Reading mutations in a minibinder against a Thermomonosporaceae metalloprotease

Target metalloprotease: MTQDYGPLDPLYEAVRARAPQVEAARVHCGLTTEAERNEPMQYVRVSYRTNGPRRVVWDTSLGAYRWDSGPHSGVQLGPDADVAAVRIAHALGASFAPAPAAE

Starting binder, 89 residues: NPLERELRRFKRLVQRYAPEIRAELGEANPQHAESLRTSAITLTREGRDEFAIVFSRGGNEIVVSMTKRVFFRLIRRARRRLRRRLRAQ

Backbone model:
């Protein structure tokens, strides 16, 4: 069964498309060798050069992406994956690379 | 550096027992068993007594955090699993 990342999937794809220089991964953590010690959590990890790694989560209570670590922890990135991806790139100092060819 | 030597030792143990570690963690986390089996396995230090086994494939990672005590228990279980398999042959 493949892992379902919910709203983090479109964020991951948006970062790849709009900010290809940003290194990104979808992360599932909280697993243990026996019982879960903490609630499992998921996030997108992002970094660029010496900036990061930083975590971005989907906050269901806010209905928006937000930073979960780093200097902007808690700051909202908005509900739209493409807007959030641009804000992520900006925060990491990555310039806009052209998105994969617009038709 | 004693912390660097320790981390290198733990990394070697993870590589030595990787198949058994995948099996142990797959049994503990059955919804992830296939991913654990097919992903690259590494170890990172997250603190003095905090380690993570990281399984990665493509743009996905699964992270299993543990203390040193839990890490050695996992290694012991992995070794026992290997011995059982060898006896069954």
């Amino acid at each position: 069964m493949t892992q379902d990342y919910g709203p983090l999937d479109p964020l991951y794809e948006a970062v790849r498309a709009r900010a290809p220089q940003v290194e990104a991964a979808r992360v599932h953590c909280g697993l243990t060798t026996e019982a879960e010690r903490n609630e499992p959590m998921q996030y997108v990890r992002v970094s660029y050069r010496t900036n990061g790694p930083r975590r971005v989560v989907w906050d269901t209570s806010l209905g928006a992406y937000r930073w979960d670590s780093g200097p902007h922890s808690g700051v909202q990135l908005g509900p739209d994956a493409d807007v959030a991806a641009v804000r992520i790139a900006h925060a990491l100092g990555a310039s806009f690379a052209p998105a994969p060819a617009a038709e | 550096n004693p912390l660097e030597r320790e981390l290198r030792r733990f990394k070697r143990l993870v590589q030595r027992y990787a198949p058994e570690i995948r099996a142990e963690l797959g049994e503990a986390n059955p919804q992830h068993a296939e991913s654990l089996r097919t992903s690259a396995i590494t170890l990172t230090r997250e603190g003095r007594d905090e380690f993570a086994i990281v399984f990665s494939r493509g743009g996905n990672e699964i992270v299993v955090s543990m203390t040193k005590r839990v890490f050695f228990r996992l290694i012991r279980r992995a070794r026992r699993r290997l011995r059982r398999r060898l006896r069954a042959q």

The site centres on target strand A25 to C29 and the following loop. The binder's third strand pairs with this strand, binder E61 forms a salt bridge with target R45, and the binder's helices meet the loop. Below, residues belong to the binder unless marked as the target's. All structures and effects on binding are computed, not measured in a laboratory.

Does V63→N/R73→N enhance affinity, reduce it or leave it unchanged?

Prediction: Affinity-reducing. V63 pairs with target H28 and touches target C29, while R73, in the third helix, forms a salt bridge with target E34. Asparagines remove both a nonpolar side chain and a charge, and the mutant cannot be placed reliably.

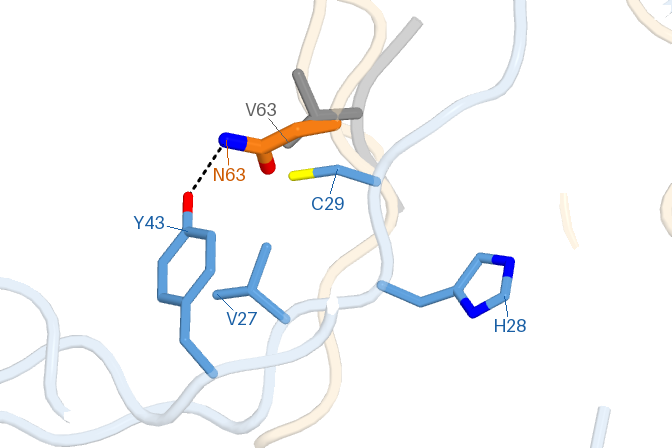
V63→N, old side chain gray and new orange, with target V27, H28, C29 and Y43 in blue. These views use one predicted model apiece and draw its polar contacts as dashes; the discussion ignores those that don't recur across predictions.

What is the verdict on R73→H?

Prediction: Neutral. Histidine loses the salt bridge to target E34 and the binder shifts. New contacts, including a hydrogen bond from N60 to target Y5, may compensate.

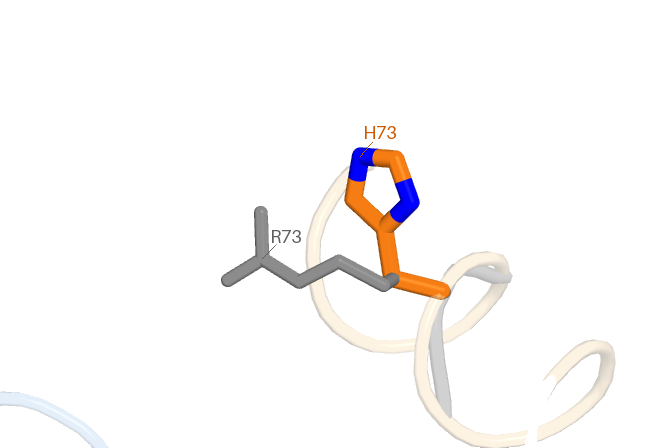
R73→H, with the old binder overlaid on the new pose.

Does E61→F/T67→A improve binding, or is it a liability?

Prediction: It is a major liability. No dependable complex emerges. Loop residue T67 has no stable contact to lose, so the likelier cause is phenylalanine's inability to replace the E61 salt bridge to target R45.

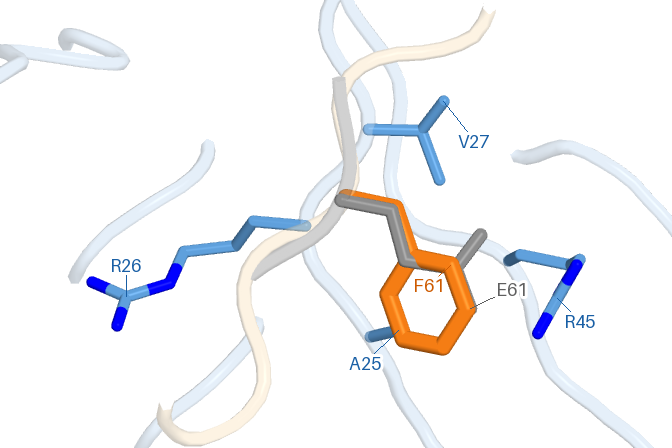
E61→F with target A25, R26, V27 and R45.

Is E61→K any cause for concern?

Prediction: Yes, binding worsens. The binder's placement becomes uncertain, plausibly because a positive charge replaces the negative one facing target R45.

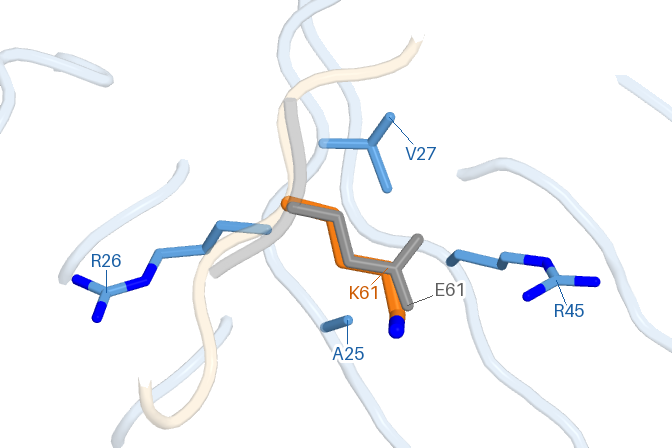
E61→K with target A25, R26, V27 and R45.

What happens with L25→F/M66→I?

Prediction: Binding stays put. In the first helix, F25 keeps leucine's contact with target T33 and adds target L31. In the third strand, I66 loses a marginal contact with target T33. The starting design remains the current lead.

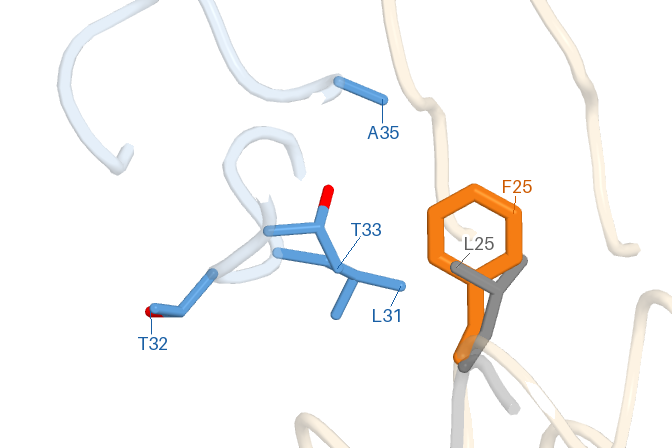
L25→F with target L31, T32, T33 and A35.

How should S65→W be classified?

Prediction: Affinity-enhancing. Serine, in the third strand, only grazes target L31, whereas tryptophan rests against target C29, a contact V63 gives up. The large ring probably buries more surface. This mutant becomes the current lead.

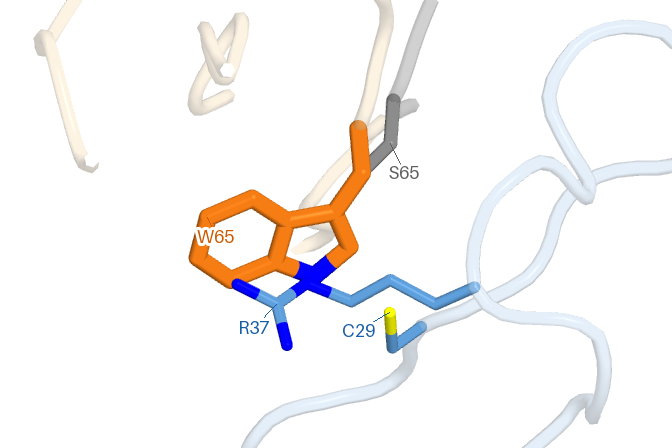
S65→W with target C29 and R37.

What is the verdict on V63→T?

Prediction: Strongly detrimental. Valine lies against target V27 and pairs with target H28. Threonine swaps a methyl for a hydroxyl, and no reliable pose remains, suggesting that this lead depends on the nonpolar contact.

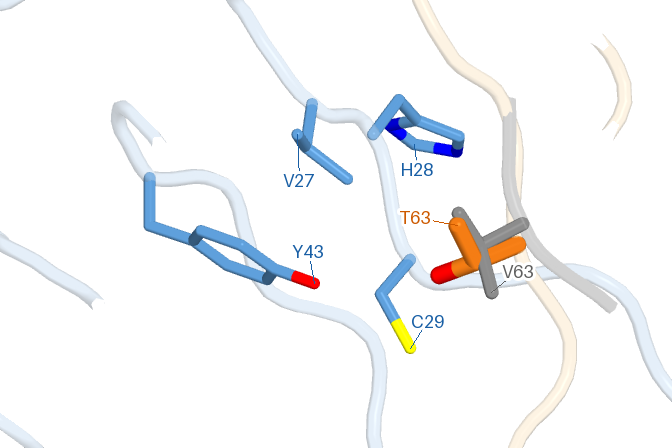
V63→T with target V27, H28, C29 and Y43.

Does K11→R/V63→T help or hinder binding?

Prediction: It hinders binding. T63 makes backbone hydrogen bonds with target H28 and L31 but lacks valine's contact with target V27. Position 11, in the first helix, holds no lasting contact before or after.

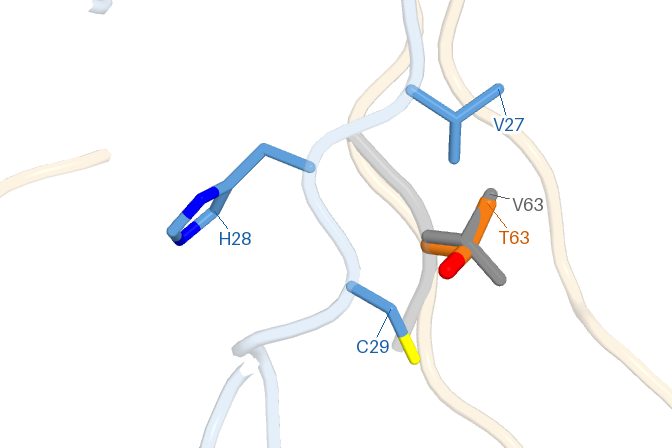
V63→T with target V27, H28 and C29.

Is there reason to worry about H32→N/W65→Y?

Prediction: Yes, binding weakens. In the second helix, N32 loses most of histidine's contact with target L31. Y65 trades target C29 for hydrogen bonds to target Y43 and the loop backbone. The binder shifts, and losses at N29, L36 and N60 may outweigh the gains.

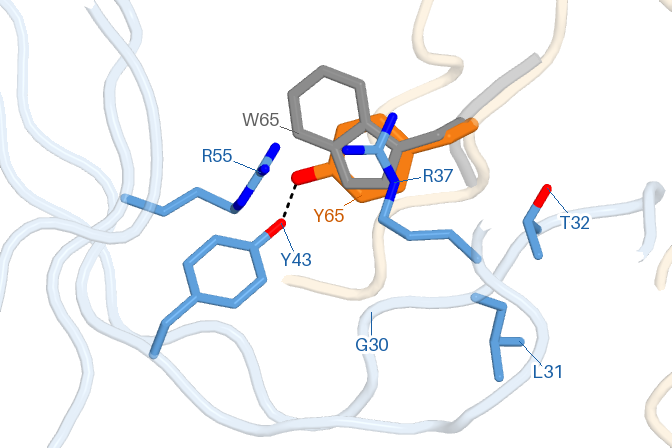
W65→Y, old binder overlaid on the new pose, with target G30, L31, T32, R37, Y43 and R55.

What does H32→Q/V64→F do to binding?

Prediction: Binding increases. Q32 leaves target L31, hydrogen-bonds to target Q3 and touches target H28. F64, in the third strand, covers target G30 as well as L31. The binder shifts, and V63 gains a backbone bond to target G30, extending the pairing. Neither mutation is tested alone, and both join the current lead.

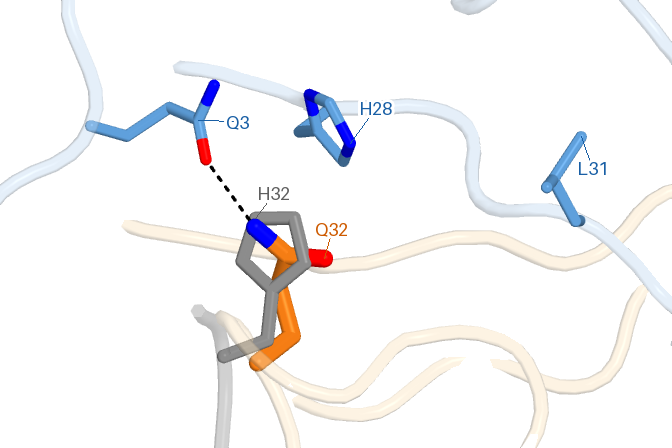
H32→Q with target Q3, H28 and L31.

Is N29→D/E61→D affinity-enhancing, affinity-reducing or neutral?

Prediction: Affinity-reducing. Loop residue D29 keeps the hydrogen bond to target L31, and D61 keeps the strand pairing and salt bridge. Q32 and V70 lose some packing, but the contacts offer no clear explanation.

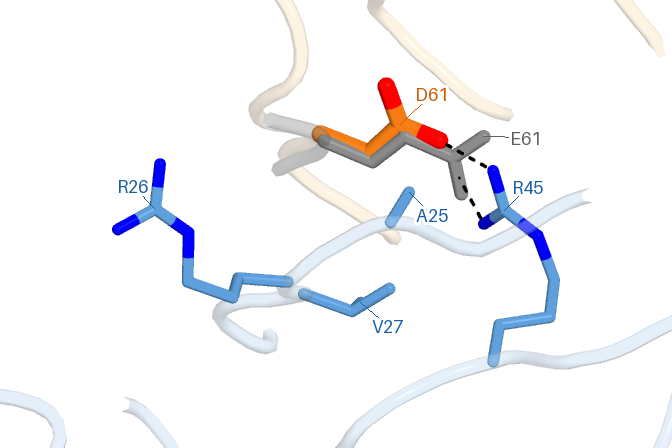
E61→D with target A25, R26, V27 and R45.

What is the verdict on L25→I/E27→F?

Prediction: Detrimental. Isoleucine, which branches nearer the backbone, loses leucine's contact with target T32. N29 and V70 also lose packing, suggesting a looser hold on the target loop. Position 27, also in the first helix, makes no steady contact either way.

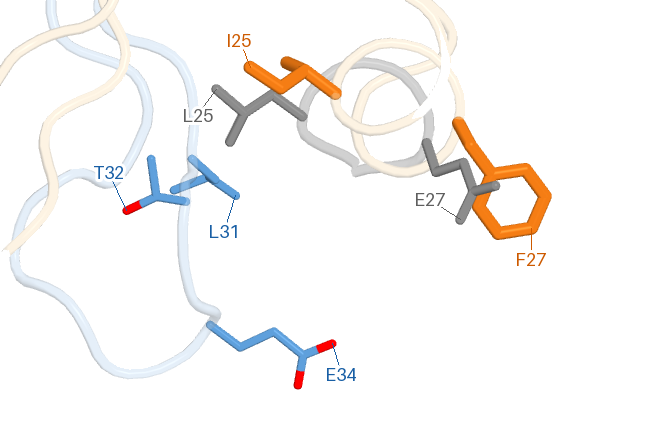
L25→I/E27→F with target L31, T32 and E34.

Is F64→Y/R73→N an improvement or a liability?

Prediction: It is a liability. Y64 keeps phenylalanine's contacts and adds target T32. N73 touches target E34 but loses the salt bridge that arginine makes with target E36 in this lead. Either the added hydroxyl or the missing charge could be responsible.

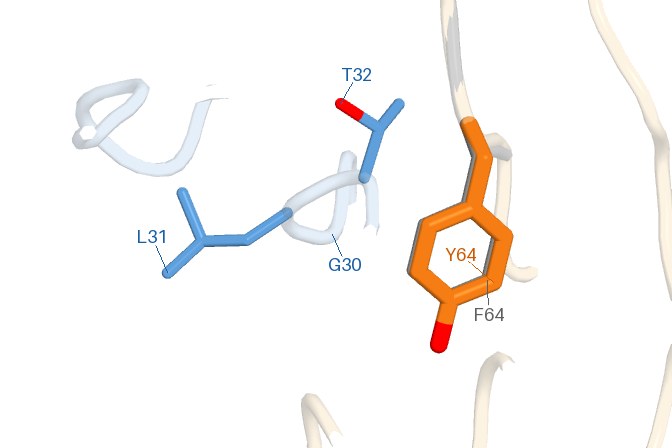
F64→Y with target G30, L31 and T32.

Is Q31→T anything to worry about?

Prediction: No, it seems to leave binding alone. This second-helix position goes from no stable contact to merely brushing target M1, and the mutation is not kept.

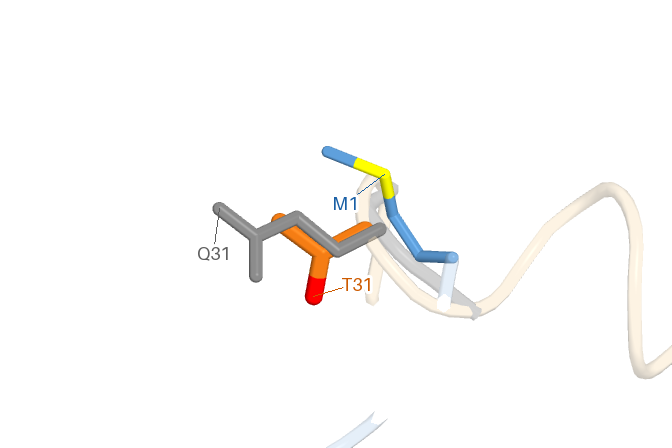
Q31→T with target M1.

What happens with I62→F/F64→L?

Prediction: Binding stays about level. In the third strand, I62 only skims target H28, while F62 sits against target H28 and G30. L64 still covers target G30 and L31 and adds target T32, so a ring seems dispensable there in this combination. The current lead stands.

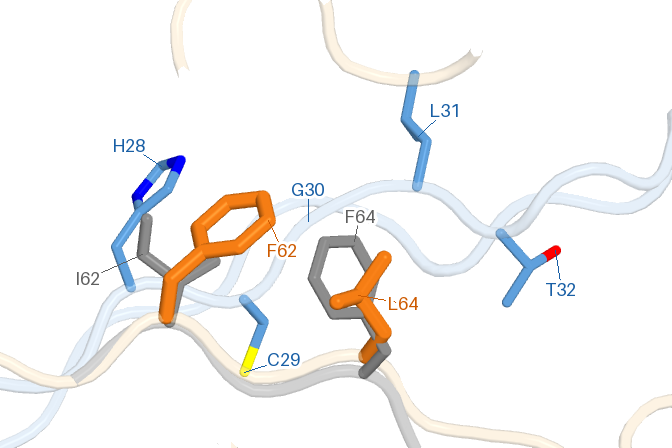
I62→F/F64→L with target H28, C29, G30, L31 and T32.

How should E50→Q/V63→T be classified?

Prediction: Affinity-enhancing. Position 50, in the second strand, goes from no steady contact to grazing target R37. T63 keeps the backbone bonds to target H28 and G30 but loses contact with target V27. Elsewhere, E46 gains a salt bridge to target R55, and W65 a hydrogen bond to target Y43. The extended pairing may make threonine easier to accommodate than before, though its effect cannot be separated from that of Q50. Both enter the current lead.

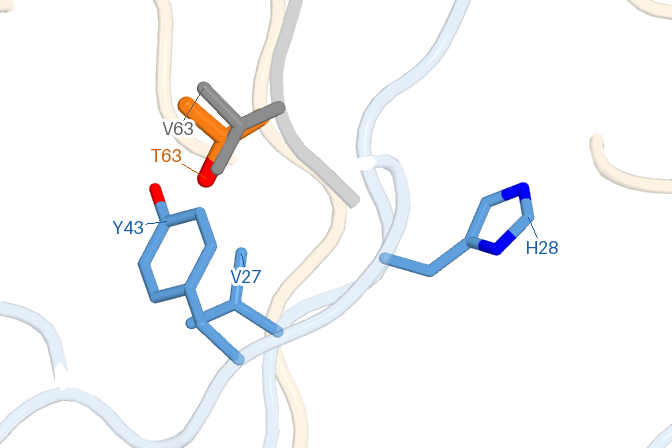
V63→T with target V27, H28 and Y43.

What is the verdict on T63→I/W65→Q?

Prediction: Detrimental. I63 regains contact with target V27, but Q65 gives up tryptophan's contacts with target R37 and Y43, and the E46 salt bridge disappears. Losing the large ring is the likelier cause.

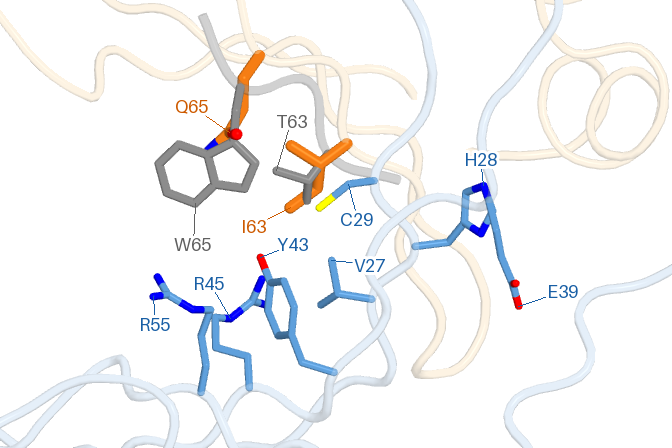
T63→I/W65→Q with target V27, H28, C29, E39, Y43, R45 and R55.

Does E61→D/F64→D improve binding, or is it a liability?

Prediction: It is a severe liability. No trustworthy pose is found. D61 shortens the reach toward target R45, and D64 puts a charge where phenylalanine covers target G30 to T32, probably a costly place to bury one.

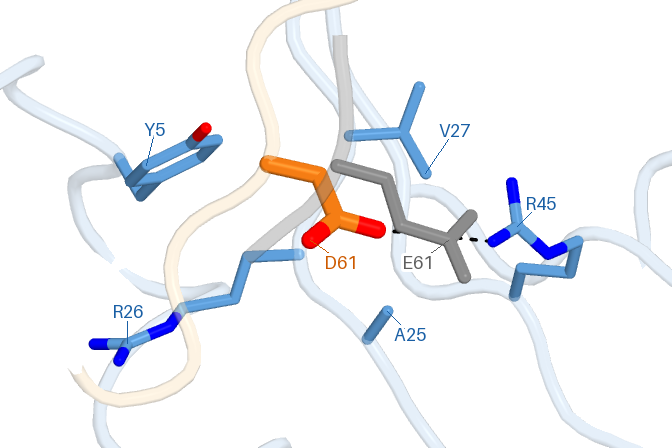
E61→D with target Y5, A25, R26, V27 and R45.

The best design carries H32→Q/E50→Q/V63→T/V64→F/S65→W. Its interface is confidently modelled, and it is predicted to bind far better than the start.

Final binder: NPLERELRRFKRLVQRYAPEIRAELGEANPQQAESLRTSAITLTREGRDQFAIVFSRGGNEITFWMTKRVFFRLIRRARRRLRRRLRAQ

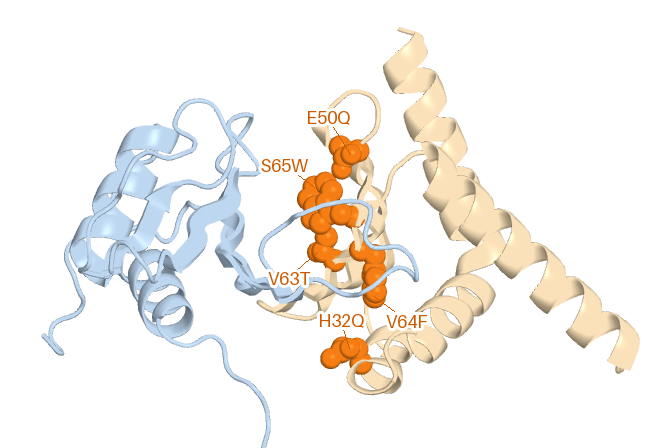
The final complex, target pale blue and binder pale orange, with mutated side chains as orange spheres.

The predictions favor a binder whose backbone at positions 59, 61 and 63 pairs with target R26, H28 and G30. Along that strand, they favor glutamate at 61 facing target R45, a sizeable nonpolar residue at 64 over target G30 to T32, and tryptophan at 65 beside target R37 and Y43. Around this core, N29 and N60 supply hydrogen bonds, E46 meets target R55, and R69 and R73 meet target E34, although histidine at 73 is tolerated in the starting design.

Position 63 depends on context: threonine fares worse than valine early on and succeeds only alongside Q32, Q50 and F64. The predictions argue against replacing E61 and, on the evidence of double mutants only, against a charged or more polar residue at 64 or a smaller one at 65.